# Minibinder variants against the cyclin-dependent kinases regulatory subunit

The target was the cyclin-dependent kinases regulatory subunit from Endopterygota.

Target sequence: MPADQIQYSEKYFDDNFEYRHVILPPDLAKHVPKAHLMTETEWRNLGVQQSPGWVHYMVHAPEPHVILFRRKRIPAEDAPQVAAANAAQAIANLCG

Starting binder: GEEEMVERFKRFIKLVVGQPREYLEPLLMFFLQRYHKSAGLSPEEIVEAFRRAVSEVSSDFSEEDREKAEELEKLLREILKRMQ

Backbone model:
């Protein structure tokens, strides 16, 4: 099933939002709209499975198969600590 | 290696300078998560690739675009400094 090939990134954060991207396999990527942001119904129809509230916030034109999501953070209790820790961890994992 | 990273940074920079400043940090984190491992470059080589990419695309930059590119370089250097 093509949906089994969808890759879901770890989450990353700033002060206001949590972020994630998904990488679609070619069979699904060909159905991604080039000129508008997808609604929840549209990206669920592609087979993306994640909790409610994720918003396709930007078209990544150089790689249309990479879908950029964000959603508002749950209030305050985690925001500063998680944002700092996540940024440091994601960077450490990526940069050698 | 380096030439590929320069080309990837060029496309990235052109995209990001057209975006709100609030997207600079998350998009840089996305880019590094996506591409850093495949490049095989040292931190110094990564910064140099970024600076070279800026140089190659900046002829059309507005003043705001230049400010965003400077902000991105600061973020990149801070990230790489933590890795030393």
């Amino acid at each position: 099933m093509p949906a089994d090939q969808i890759q879901y990134s770890e989450k990353y954060f700033d002060d206001n939002f949590e972020y994630r991207h998904v990488i679609l396999p070619p069979d699904l990527a060909k159905h991604v709209p080039k000129a508008h942001l997808m609604t929840e119904t549209e990206w669920r129809n592609l087979g993306v499975q994640q909790s409610p509230g994720w918003v396709h916030y930007m078209v990544h034109a150089p790689e249309p198969h990479v879908i950029l999501f964000r959603r508002k953070r749950i209030p305050a209790e985690d925001a500063p600590q998680v944002a700092a820790a996540n940024a440091a961890q994601a960077i450490a994992n990526l940069c050698g | 290696g380096e030439e590929e990273m320069v080309e990837r940074f060029k496309r990235f920079i052109k995209l990001v300078v057209g975006q709100p400043r609030e997207y600079l940090e998350p998009l840089l984190m996305f880019f590094l998560q996506r591409y850093h491992k495949s490049a095989g470059l040292s931190p110094e080589e990564i910064v140099e690739a970024f600076r070279r990419a800026v140089s190659e695309v900046s002829s059309d930059f507005s003043e705001e675009d230049r400010e965003k590119a400077e902000e991105l370089e600061k973020l990149l250097r801070e990230i790489l400094k933590r890795m030393q």

All structures and outcomes here were predicted by computation, and none was measured in an experiment.

## 1. F30I

The starting binder was the first reference, the best design so far. Its F30, on helix 2, packed against target Y12, H21, H60, V66 and L68. F30I was predicted to weaken binding greatly, and the variant could not be placed reliably. This reference probably depended on the broad aromatic ring to bridge those residues.

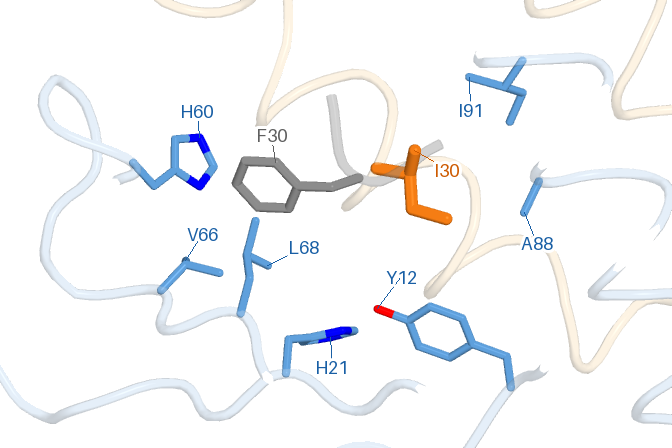
F30I, with the old side chain in gray, the new one in orange, and target residues including Y12, H21 and H60 in blue. Only one of the repeated predictions is pictured each time, with dashes for its possible hydrogen bonds; only those that persist from model to model count as bonds in the text.

## 2. M29I

M29I replaced a helix 2 methionine that touched target Y12 and A87. The substitution was predicted to be neutral and was not kept. Isoleucine retained only Y12, suggesting that the A87 contact added little.

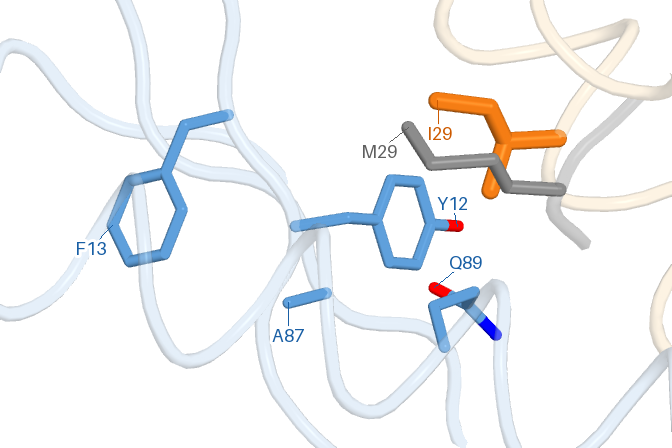
M29I beside target Y12, F13, A87 and Q89.

## 3. F30V

F30V put valine in place of the ring lying against target Y12, H21 and their neighbours. A large predicted loss followed, with no dependable pose. Hydrophobic character alone was apparently insufficient in this background.

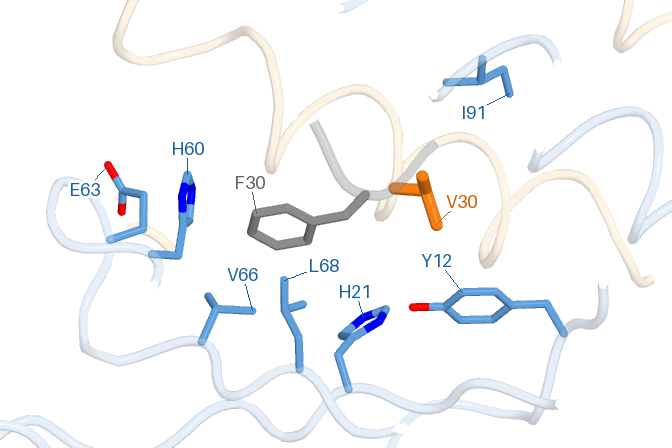
F30V among target residues including Y12, H21, V66 and L68.

## 4. F30A

F30A cut the same side chain, which also reached target H60, V66 and L68, to a methyl group. The variant was far inferior by the score, and its placement was uncertain. The remaining contacts of this reference may have been unable to compensate for the ring.

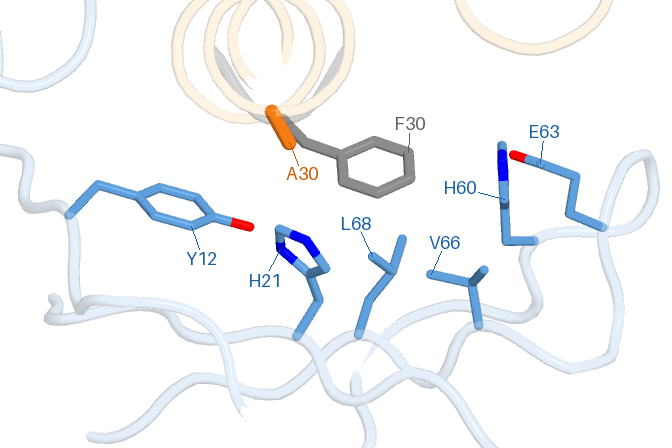
F30A laid onto the reference pose, near target Y12, H21, H60 and L68.

## 5. F30K

F30K introduced a flexible, positively charged chain where phenylalanine met target residues such as V66 and L68. It was predicted to destabilize the complex severely. No trustworthy pose emerged, but a charge near nonpolar residues could have added to the cost of removing the ring.

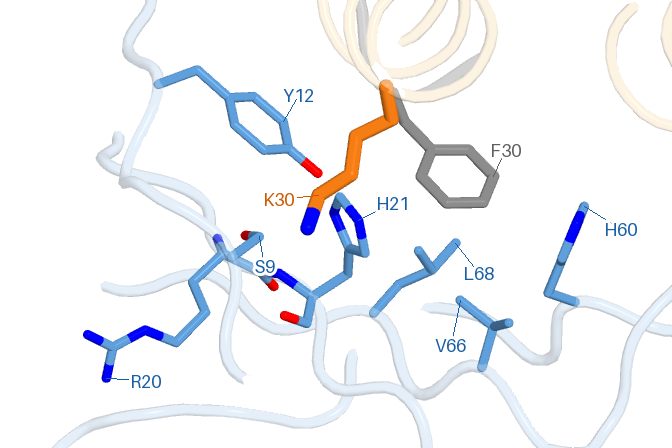
F30K overlaid on the reference pose, with target Y12, H21, V66 and L68.

## 6. L27W

L27W enlarged a helix 2 leucine that rested on target M58. The substitution was predicted to be deleterious. Its contacts could not be assigned with confidence, though the indole may have been too bulky for the site.

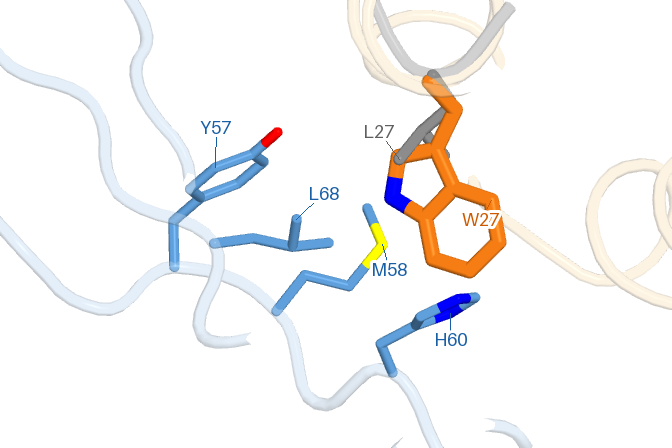
L27W near target Y57, M58, H60 and L68.

## 7. Q19M

Binder Q19, in the loop before helix 2, also touched target M58. Q19M removed its polar amide and was predicted to weaken binding. Without a reliable pose, the cause remained unclear.

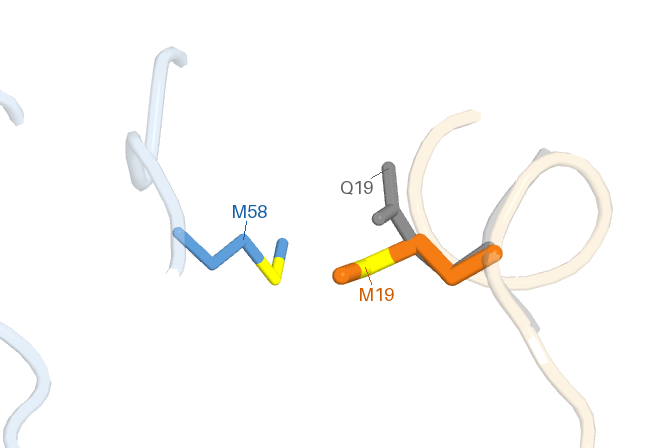
Q19M superimposed on the reference pose beside target M58.

## 8. F30R

F30R exchanged the ring that met target Y12, H21, H60, V66 and L68 for arginine. The predicted loss was large, and the binding mode was unresolved. Although flat, the charged guanidinium group was probably a poor substitute against this partly nonpolar surface.

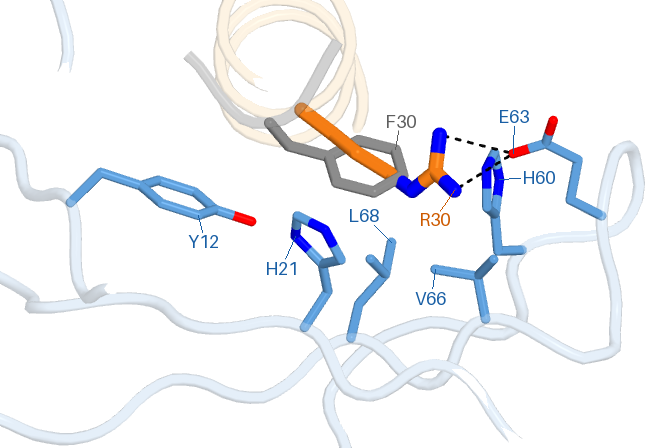
F30R with target residues including H21, H60, E63 and V66.

## 9. R34I

Binder R34, on helix 2, lay against target I23 and formed a salt bridge with target E63. R34I was inferior by the score, leaving the starting binder as the reference. No convincing pose was obtained, but isoleucine cannot form a salt bridge, which plausibly contributed.

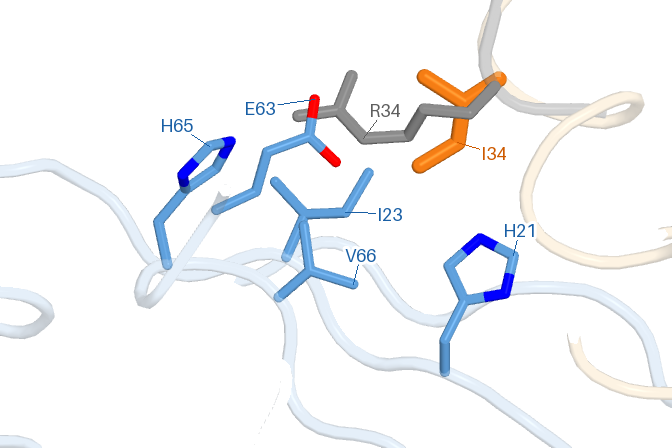
R34I near target H21, I23, E63, H65 and V66.

## 10. L15W

L15W placed tryptophan on helix 1, where leucine had contacted target M58. It was predicted to strengthen binding, and the variant became the reference. W15 kept M58 and extended to H60 and P62 in the same target loop. The wider packing surface probably outweighed the loss of a salt bridge between binder E22 and target R70.

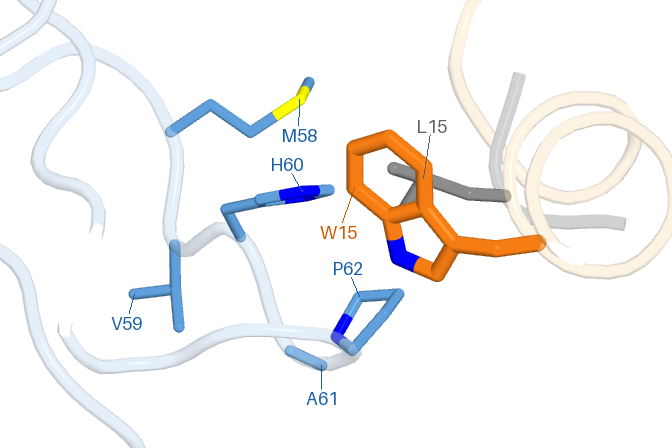
L15W alongside target M58, V59, H60, A61 and P62.

## 11. M29I

In the L15W reference, binder M29 touched target Y12, F13 and Y19. Here M29I was predicted to destabilize the complex and was set aside. Only the Y12 contact survived, presumably because the shorter, branched chain lacked the reach of methionine.

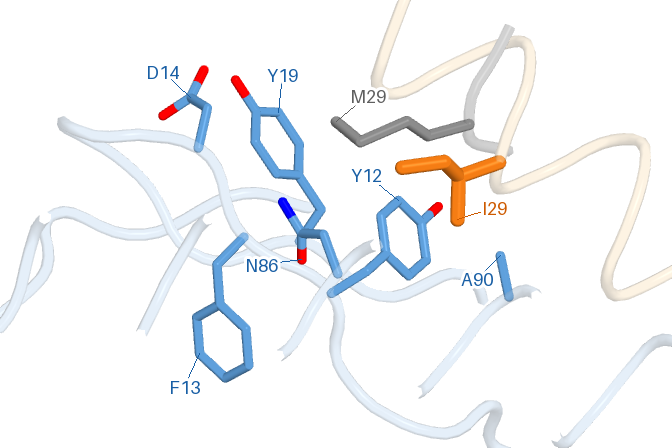
M29I with target residues including Y12, F13, D14 and Y19.

## 12. L27Q

L27Q swapped the leucine against target M58 for a polar residue of similar size. The substitution was predicted to be strongly deleterious. Glutamine still touched M58, but binder R34 lost its packing with target I23. Partly burying an amide beside a hydrophobic side chain was likely costly.

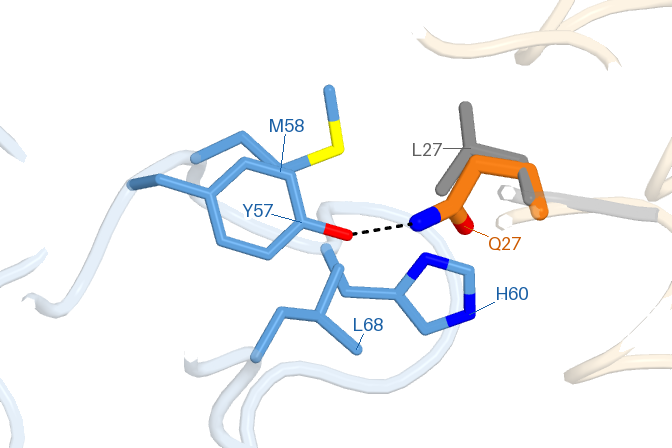
L27Q beside target Y57, M58, H60 and L68.

## 13. F30A

With W15 present, binder F30 still contacted target Y12, H21, H60, V66 and L68. F30A gave a predicted gain, making L15W+F30A the reference.

Alanine touched only target H21, but the binder shifted. Its L27 gained packing with target L68, its R34 with V66, and its Y35 with E63. Removing the ring may have let these neighbours settle against the target. The same substitution had been a large predicted loss in trial 4, where the background differed only at position 15, so W15 plausibly supplied the anchor that allowed this rearrangement.

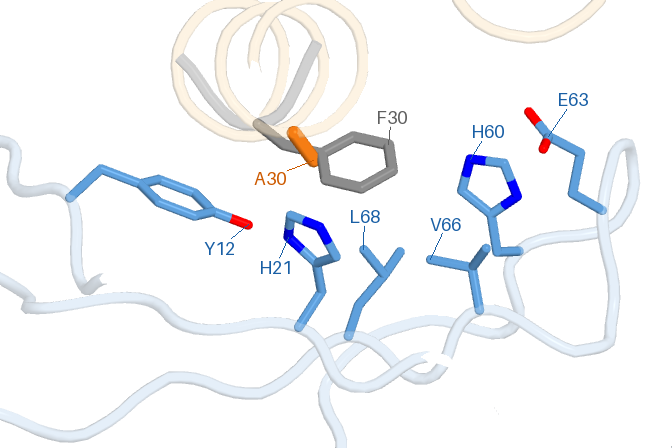
F30A among target Y12, H21, H60, E63, V66 and L68.

## 14. L27Q

Binder L27 now lay against both target M58 and L68. L27Q was predicted to weaken binding sharply. Glutamine kept M58, lost L68 and formed a hydrogen bond with target Y57.

Elsewhere, binder A30 gained target Y12, and new hydrogen bonds joined binder Q33 to the target E10 backbone and binder R34 to target H60. However, binder Q19 left M58, and binder Y23 lost its packing and hydrogen bond with target R70. The added polar contacts apparently could not repay these losses, perhaps because such groups must first give up bonds to water.

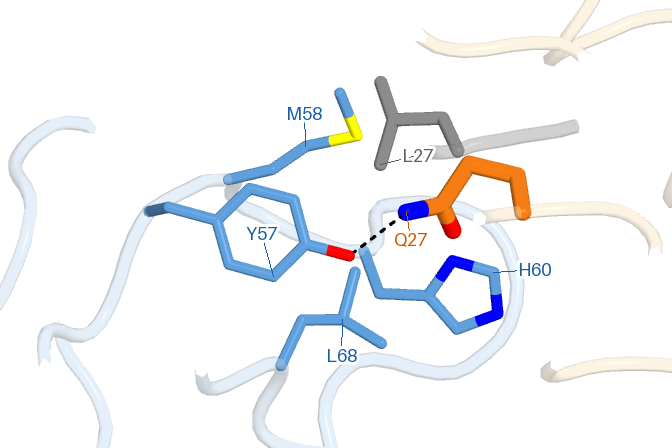
L27Q shown with target Y57, M58, H60 and L68.

## 15. Q19M

Q19M again replaced the loop glutamine touching target M58, now in the L15W+F30A background. The variant was about level by the score, so Q19 stayed. Methionine maintained the contact, while the pose shifted and binder Y23 lost its hydrogen bond to target R70. Any hydrophobic benefit may have been offset by that loss.

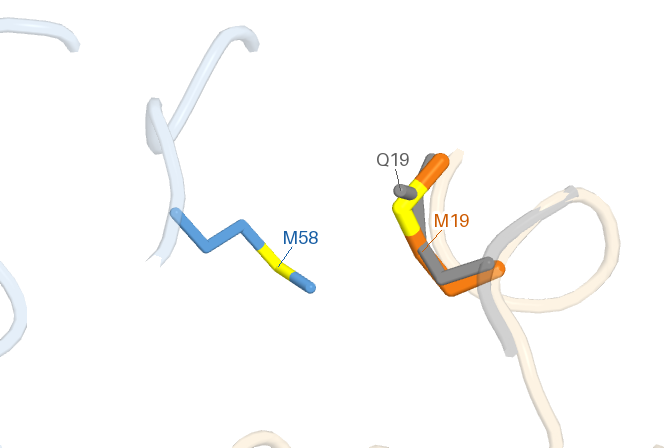
Q19M next to target M58.

## 16. Q33E

Q33E gave a negative charge to a helix 2 position that contacted target Y12 and H21. The result was a predicted loss. In a shifted pose, glutamate kept H21 but traded Y12 for target S9. A carboxylate is harder to strip of water than an amide, which may have made it less suited to these rings.

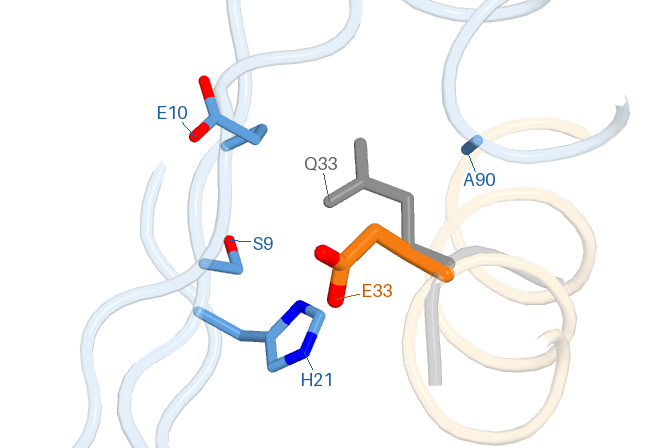
Q33E, with the old binder laid onto the new pose, near target S9, E10, H21 and A90.

## 17. L27V

L27V shortened the side chain resting on target M58 and L68. It was predicted to be neutral, and leucine was retained. Valine only grazed target Y57, M58 and L68, but binder E22 regained its salt bridge with target R70. That bridge may have balanced the looser packing, and valine avoided both the polarity of glutamine and the bulk of tryptophan.

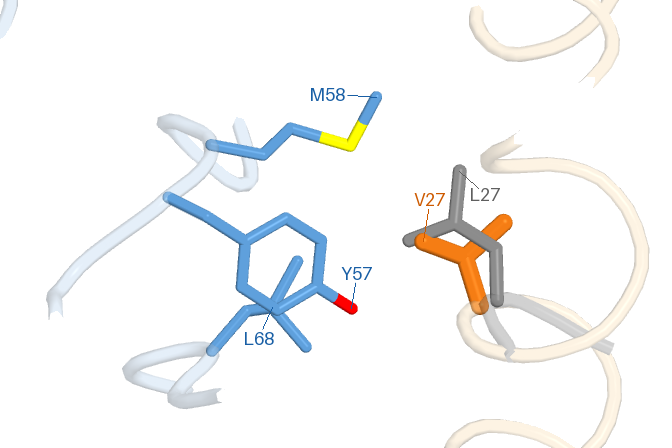
L27V near target Y57, M58 and L68.

## 18. M29I

In the L15W+F30A reference, binder M29 touched only target Y12. M29I was predicted to stabilize the complex and was kept. Isoleucine held Y12 as the pose shifted, bringing binder H36 against target L94 and binder M83 against target I91. Unlike in trial 11, methionine had no contacts with target F13 or Y19 to give up. The benefit probably arose indirectly, through packing with the target's C-terminal helix.

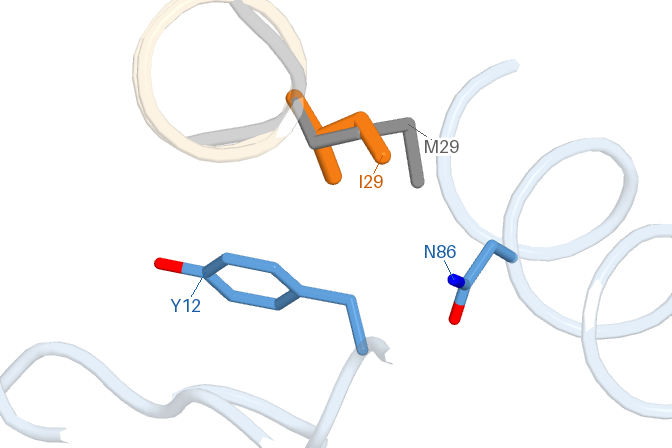
M29I, with the old binder overlaid on the new pose, beside target Y12 and N86.

## Final design

The best design was L15W+M29I+F30A. It was far superior to the starting binder by the score, and its interface was predicted with confidence.

Final binder: GEEEMVERFKRFIKWVVGQPREYLEPLLIAFLQRYHKSAGLSPEEIVEAFRRAVSEVSSDFSEEDREKAEELEKLLREILKRMQ

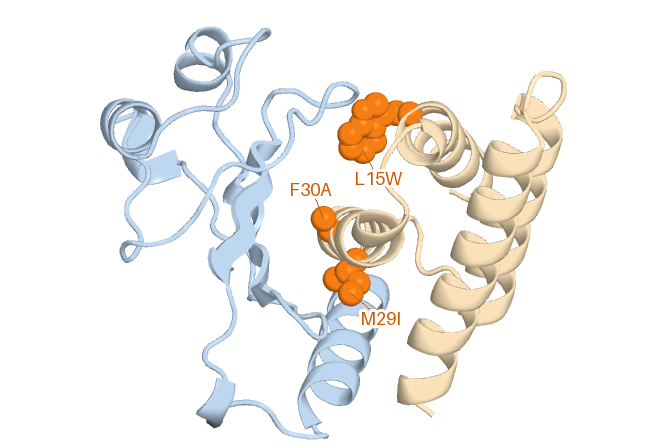
The final complex, with the target in pale blue, the binder in pale orange and the L15W+M29I+F30A side chains as orange spheres.

## What this target wants from a binder

The predictions favored a large aromatic residue at binder position 15, spanning target M58, H60 and P62, and a modest aliphatic residue at 27, against M58 and L68. They preferred neutral glutamine at 33, beside target Y12 and H21, and arginine at 34, paired with target E63. Alanine at 30 was favored only with W15, and isoleucine at 29 only once both were present.

Positions that were never varied also supported the modelled interface. Binder Y23 and Y35 formed hydrogen bonds with target R70 and E63, respectively. Binder L32, H36 and I46 met target L94, while binder I79 and M83 covered target I91.

The predictions argued against glutamine or tryptophan at binder position 27, glutamate at 33, isoleucine at 34, and replacing F30 without W15 in place. Methionine at 19 was at best neutral.